# Side-chain choices in a minibinder against HigB

The target was the mRNA-degrading endonuclease HigB from Bacteroidota.

Target sequence: MKVHLIRKETIEIFARQNAQSRIAFDAWLAVLKYADWELPGDMQLTFPGADLLGRGSCRAVFNVAGNKYRLICKYVFGEKQVHLFVCWIGTHADYDKLCHAGAQYQVSNY

Starting binder sequence: VSEEYRAEFRRLQREYETASPAERERIFAEFVRLMDRAYSAKGQEERFYEYAYRLYEIMQISGSLEELRRFVAEVERDI

Here is the predicted structure of the unmutated complex.
């Protein structure tokens, strides 16, 4: 199934506020455009460093610009498309702080 | 057909009002799938994408039951 990102504009706003990240997020979006996922594990075939958070969260964490940024998305597998919601974007240091608080499973900044 | 979708939207909204946090995650996914079916049946995918984002904001960011009730009422009128 193709992936529908909700919303690409959220990533574009982050990239405007963090200009260094723009090329890396554009590359991430380009790779996502050709993704074809039937199972959560297929996310790791497209993005080998992706982390499925578990605990029924339906969340995955993606690495962007190597290890510089983390992107948390919530997924819903529909009948014809995967709906991928952008929940949080930040640096790996910001992500480590989230994890210390246990907030990675629930955070929704967007 | 539309009345069946409306009844399902009302059921999900009522379940959400009494749901635990874990149950609310399942209910969010069911809402998204239900809207996808309803708007695909009408050939109105652009409306689905707009409403999916609004539902996400309501259920994942605000958590407001009042906002959810208004949203469900709006979708019921639109489908």
């Amino acid at each position: 199934m193709k992936v529908h990102l909700i919303r690409k504009e959220t990533i574009e706003i982050f990239a405007r506020q963090n200009a260094q990240s723009r090329i890396a997020f554009d590359a991430w979006l380009a790779v996502l455009k050709y993704a074809d996922w039937e199972l959560p594990g297929d996310m790791q075939l497209t993005f080998p460093g992706a982390d499925l958070l578990g605990r029924g969260s339906c969340r995955a964490v993606f690495n962007v610009a190597g290890n510089k940024y983390r992107l948390i998305c919530k997924y819903v597998f529909g009948e014809k498309q995967v709906h991928l919601f952008v929940c949080w974007i930040g640096t790996h240091a910001d992500y480590d702080k989230l994890c210390h608080a246990g907030a990675q499973y629930q955070v929704s900044n967007y | 057909v539309s009345e069946e979708y409306r009844a399902e939207f009302r059921r999900l909204q009522r379940e959400y009002e009494t749901a635990s946090p874990a149950e609310r995650e399942r209910i969010f996914a069911e809402f998204v799938r239900l809207m996808d079916r309803a708007y695909s049946a009408k050939g109105q995918e652009e409306r689905f994408y707009e409403y999916a984002y609004r539902l996400y904001e309501i259920m994942q960011i605000s958590g407001s039951l009042e906002e959810l009730r208004r949203f469900v009422a709006e979708v019921e009128r639109d489908i």

Every structure and every effect on binding described here was computationally predicted, not measured.

## The target's strands and their neighboring loops

The first candidate carried F28E, in the binder's helix 2, and scored far below the starting design, which remained the incumbent. Phe28 had rested against the target's Lys74 and Phe85. With glutamate there, the binder could not be placed reliably. A negative charge near lysine might look attractive, but it was probably a poor exchange for the ring's nonpolar surface.

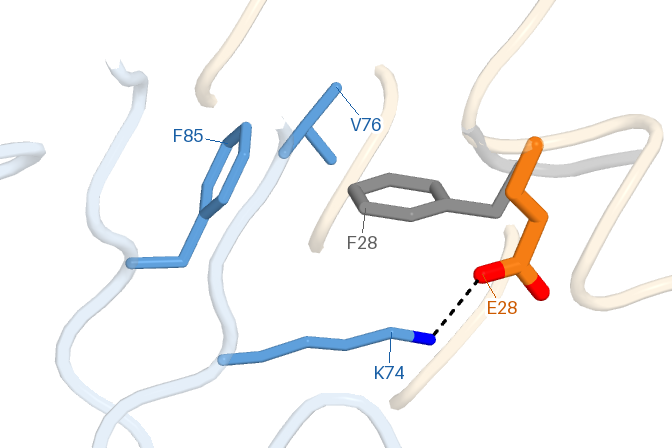
F28E beside target Lys74, Val76 and Phe85, with the old side chain in gray, the new one in orange and target residues in blue. Here and below, any dashes link polar atoms that lie close in one sampled model; only those that persist from model to model count as bonds in the text.

Y49D, in helix 3, scored about level with the incumbent and was not kept. Tyr49 had leaned on the target's His4 and hydrogen-bonded to its Gln81, whereas aspartate hydrogen-bonded to His4. Elsewhere, binder Arg37 gained a salt bridge to target Glu79. The large ring at position 49 appeared dispensable.

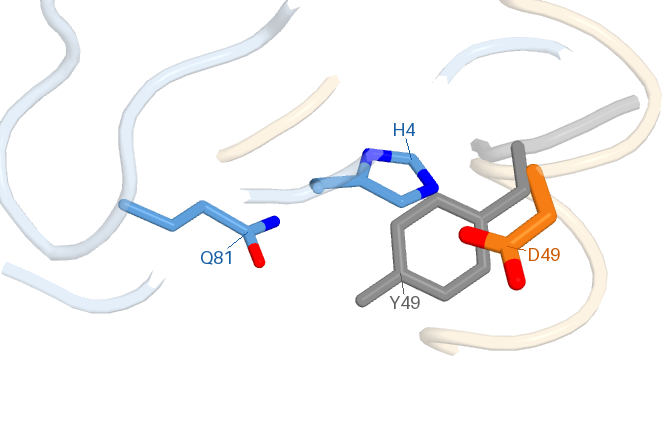
Y49D with the target's His4 and Gln81.

Pairing F28W with E45A gave a candidate that scored below the incumbent. Tryptophan kept the contact with target Phe85 but lost Lys74, and the neighboring binder residue Ala29 came away from target Val76. In helix 3, Glu45 had lacked a steady partner, and alanine only grazed target Gln81. A poor fit of the larger ring seemed plausible, although neither change was tested alone.

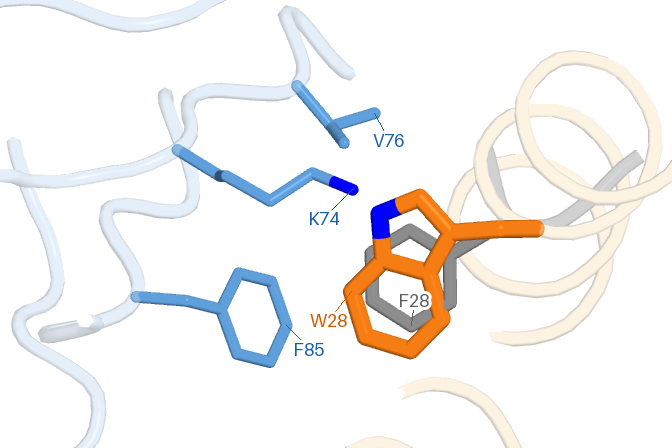
F28W with the target's Lys74, Val76 and Phe85.

With R37H, in helix 2, the score hardly moved, and arginine stayed. Arg37 had lain against Glu79 in a target loop, which histidine scarcely reached. That contact apparently contributed little.

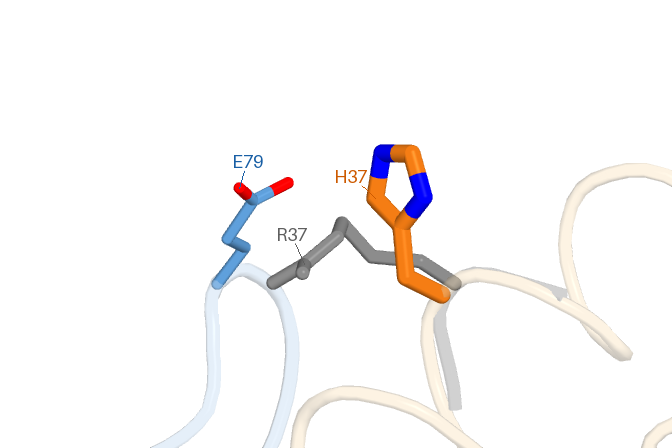
R37H next to target Glu79.

The helix 3 changes F48I and Y49L together scored on a par with the incumbent and were set aside. Phe48 had pressed against target His83, while the smaller isoleucine only brushed it and Gln81. Leu49 gave up the hydrogen bond to Gln81 but touched the target's His4 and Ile6. On helix 2, Asp36 gained hydrogen bonds to the backbone of target Glu79 and Lys80, while Arg33 lost its hold on target Val76 and Phe77. Gains and losses may have cancelled.

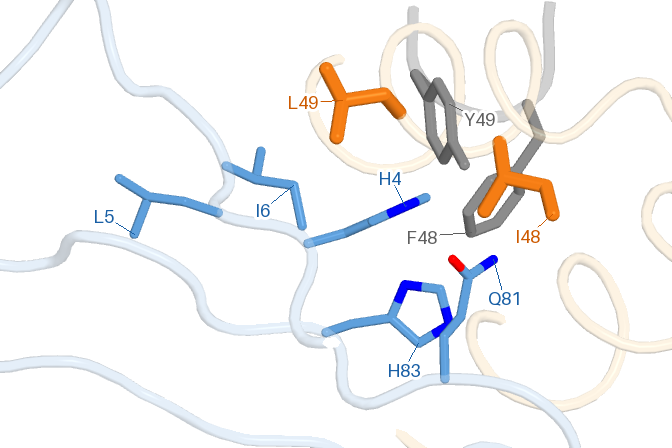
F48I and Y49L among target His4, Leu5, Ile6, Gln81 and His83.

A candidate combining E25R and F28A, both in helix 2, scored far below the incumbent. Glu25 had formed a salt bridge with target Lys74, against which Phe28 also lay. No dependable arrangement of the new complex emerged. Either facing lysine with another positive charge or removing the ring could have been responsible, though F28E had already suggested that the ring mattered.

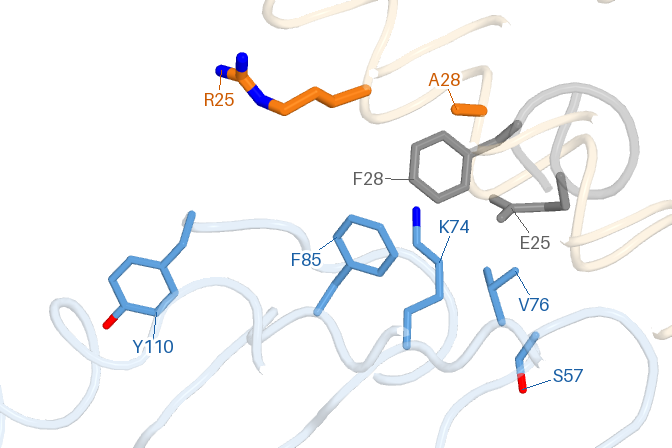
E25R and F28A with target Ser57, Lys74, Val76, Phe85 and Tyr110.

## Around the target's Lys74 and Val76

Q60D, in helix 3, scored above the starting design and became the incumbent. Gln60 had simply touched target Lys74, but aspartate formed a salt bridge with it, joining binder Glu25 as an acidic partner. Elsewhere, binder Phe28 reached target Val76, Tyr53 hydrogen-bonded to the backbone of target Tyr110, and Tyr56 settled against target Ser108. The charge pairing probably helped, perhaps along with these adjustments.

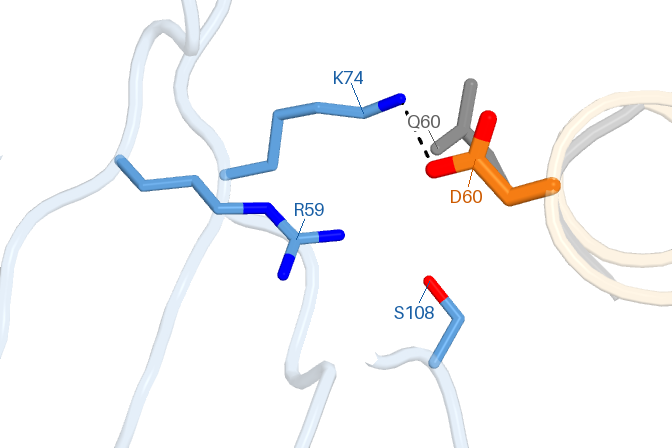
Q60D near the target's Arg59, Lys74 and Ser108.

On this new background, V32S in helix 2 scored far below the incumbent. Val32 had nestled among the target's Val76, His83 and Phe85. Serine still touched Val76 and made a hydrogen bond to His83, but no longer met Phe85. The likely lesson was that a hydrogen bond could not replace nonpolar bulk in this patch.

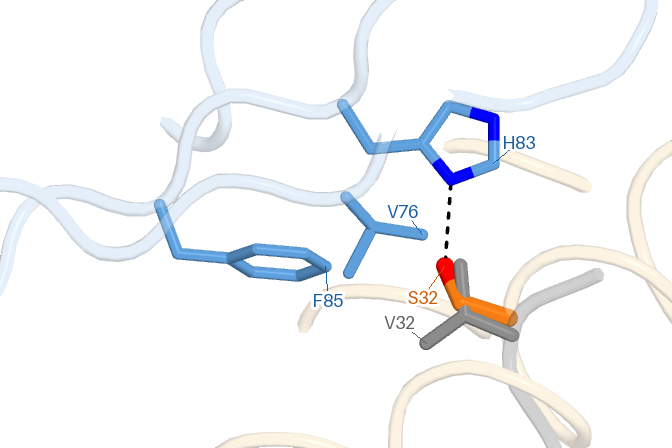
V32S amid target Val76, His83 and Phe85.

## Target Ile6, Tyr110 and the region around His83

F48Q and Y53Q, made together in helix 3, scored below the incumbent. Gln48 traded the ring's contact with target His83 for a hydrogen bond to Gln81. Gln53 stayed against the target's Ile6 and Arg7 but lost Tyr110, including the backbone hydrogen bond. Binder Asp36 again bonded to the backbone of target Glu79 and Lys80, yet this did not rescue the candidate. Either missing ring could have accounted for the drop.

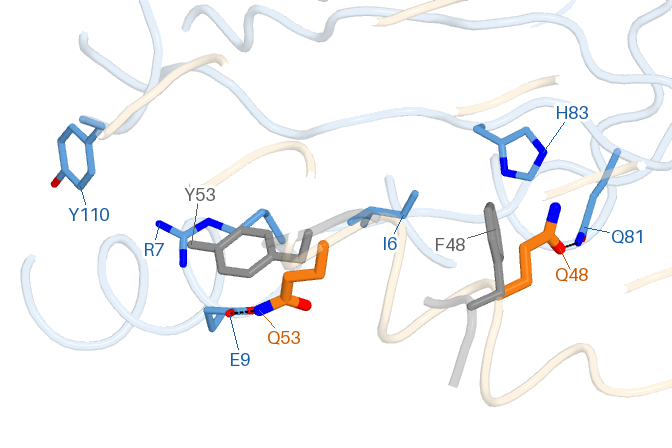
F48Q and Y53Q with target Ile6, Arg7, Glu9, Gln81, His83 and Tyr110.

The single change Y53W also scored below the incumbent. Like glutamine, tryptophan retained target Ile6 and Arg7 while losing both the contact and the hydrogen bond with Tyr110. A new hydrogen bond from binder Glu45 to target Gln81 did not compensate. Aromatic character alone seemed insufficient, with tyrosine's shape and hydroxyl better suited to reaching Tyr110.

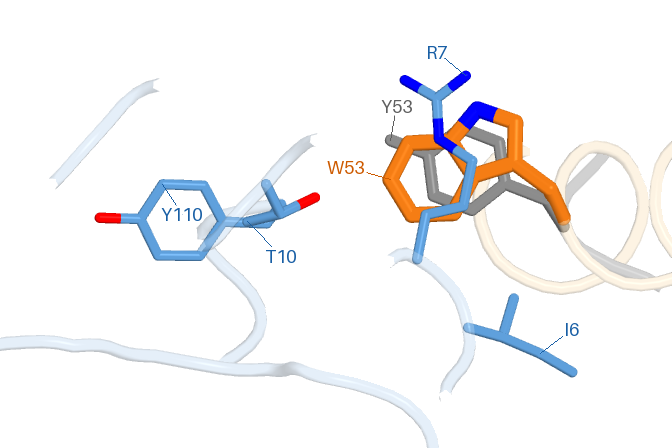
Y53W beside target Ile6, Arg7, Thr10 and Tyr110.

E45Y, in helix 3, left the score essentially unchanged and was not adopted. In the incumbent, Glu45 only skimmed target Gln81, and tyrosine found no lasting partner, as might be expected at the rim of an interface.

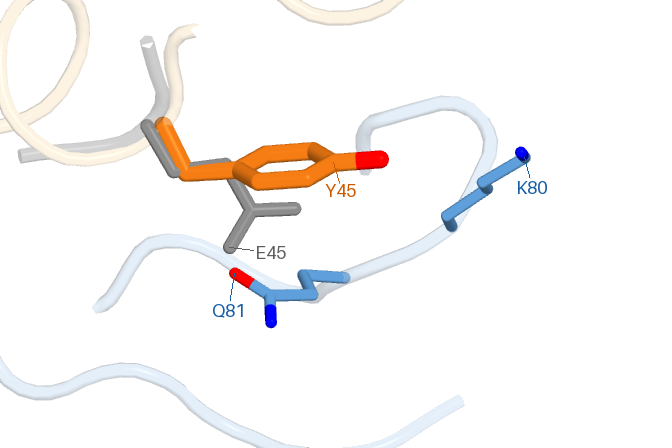
E45Y near the target's Lys80 and Gln81.

Back in helix 2, V32E scored far below the incumbent. Valine's contacts with target Val76, His83 and Phe85 gave way to a prediction too uncertain to interpret. Burying a carboxylate costs it favorable interactions with water, so this result and V32S both pointed to a need for a nonpolar side chain.

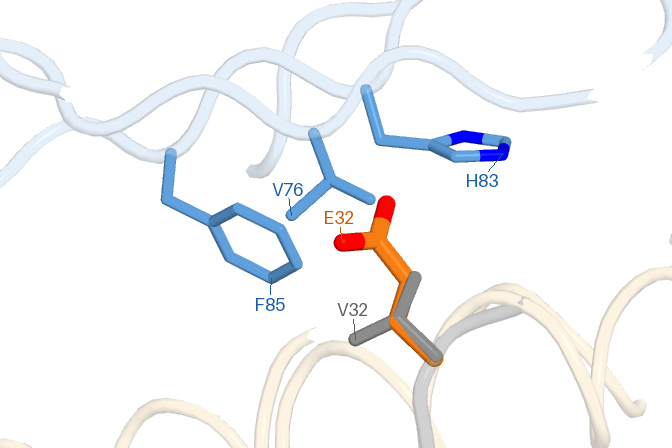
V32E laid onto the earlier design's pose, with target Val76, His83 and Phe85.

## Target Lys74 and the loop from Gly78 to Gln81

D60W scored about even with the incumbent, so Asp60 stayed. Tryptophan gave up the salt bridge and lay against target Lys74 instead, while binder Glu25 picked up a contact with target Ser57. Lysine offers a hydrocarbon stem as well as a charged tip, and a broad ring may have recovered what the lost charge had supplied. An acid was evidently not the only workable choice.

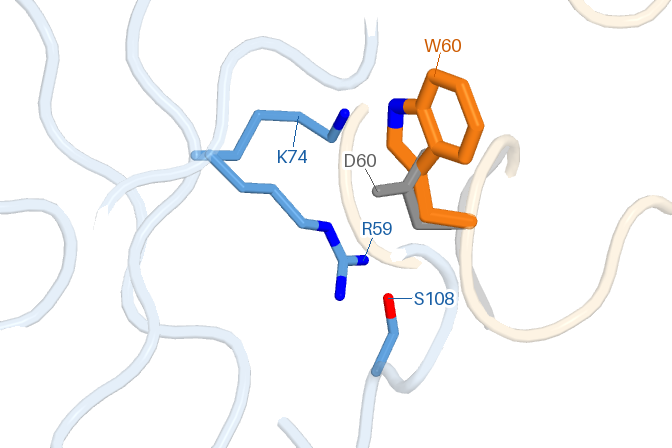
D60W with target Arg59, Lys74 and Ser108.

The next candidate joined D36E in helix 2 with Y49T in helix 3 and scored above the incumbent, so both changes were carried forward. Asp36 had hydrogen-bonded to target His83. Glutamate, longer by a methylene, kept that bond, fitted against the target's Gly78 and His83, and hydrogen-bonded to the backbone of its Glu79, Lys80 and Gln81. Backbone amides can cradle a carboxylate, which may have offset the nearby negative charge of Glu79.

Thr49 lost tyrosine's bond to target Gln81 but both touched and hydrogen-bonded to target His4. Binder Ser40 also gained a hydrogen bond to target Lys80, and binder Phe48 reached His4. The loop contacts offered a tempting explanation, but the gain could be assigned only to the pair.

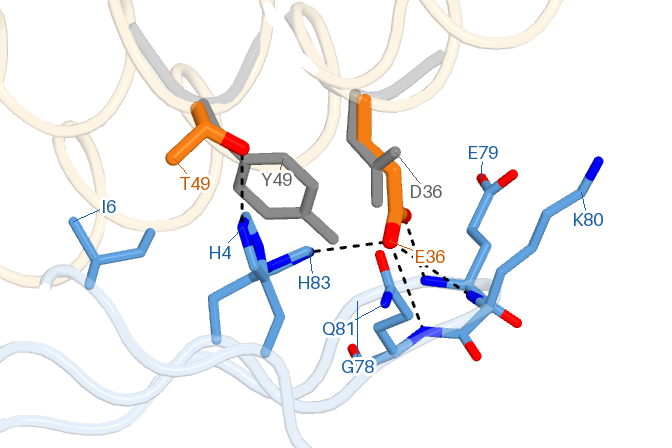
D36E and Y49T with target His4, Ile6, Gly78 through Gln81, and His83.

## Helix 3 opposite the target's Tyr110 and His4

E57V scored roughly level with the new incumbent and was not retained. Glu57 had made no consistent contact with the target. Valine came just within reach of target Tyr110, while binder Tyr56 lost its contact with that residue, and the exchange brought no apparent benefit.

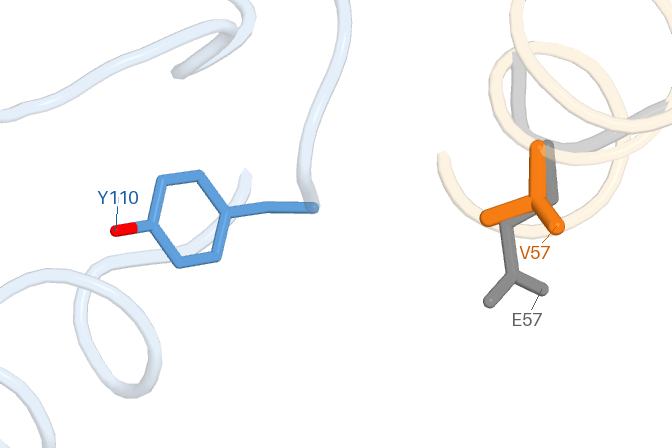
E57V beside target Tyr110.

With F48Y, the candidate scored below the incumbent. Tyrosine preserved phenylalanine's contacts with the target's His4 and His83 and added a hydrogen bond to His83, but binder Thr49 no longer sat snugly against His4. The hydroxyl may have disturbed its neighbor or been costly to shield from water, though the contacts did not clearly explain the drop.

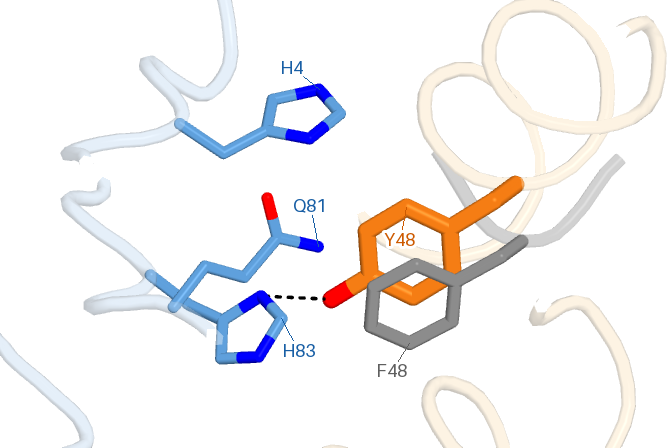
F48Y with the target's His4, Gln81 and His83.

## The interface as a whole

The best design carried D36E, Y49T and Q60D. It scored far above the starting design, and its interface was predicted with confidence.

Final binder sequence: VSEEYRAEFRRLQREYETASPAERERIFAEFVRLMERAYSAKGQEERFTEYAYRLYEIMDISGSLEELRRFVAEVERDI

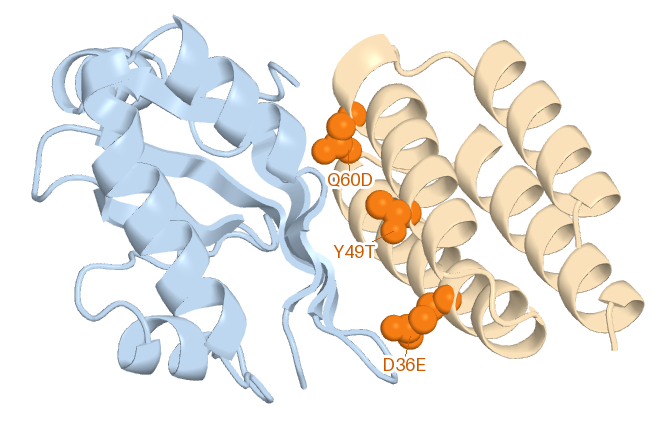
The whole final complex, with the target in pale blue, the binder in pale orange and the side chains that differ from the start as orange spheres.

The predictions favored a nonpolar center, with binder Phe28 and Val32 covering the target's Lys74, Val76, His83 and Phe85. Beside it, binder Glu25 and Asp60 supplied acidic partners for Lys74, although tryptophan served about as well at position 60. Glutamate at 36, reaching the target's loop backbone, was favored in combination with threonine at 49. Helix 3 did well with Phe48 against the target's histidines and Tyr53 spanning its Ile6, Arg7 and Tyr110. Binder Tyr56 also lay across target Phe85, Cys87, Ser108 and Tyr110, but was never varied.

Binder positions 37, 45 and 57 were indifferent to the single changes tried. The predictions argued most strongly against polar or charged replacements for Val32, an acid in place of Phe28, and removing that ring while reversing the charge at 25. They also disfavored tryptophan at 53 and tyrosine at 48, where even an added hydrogen bond came with weaker predicted binding.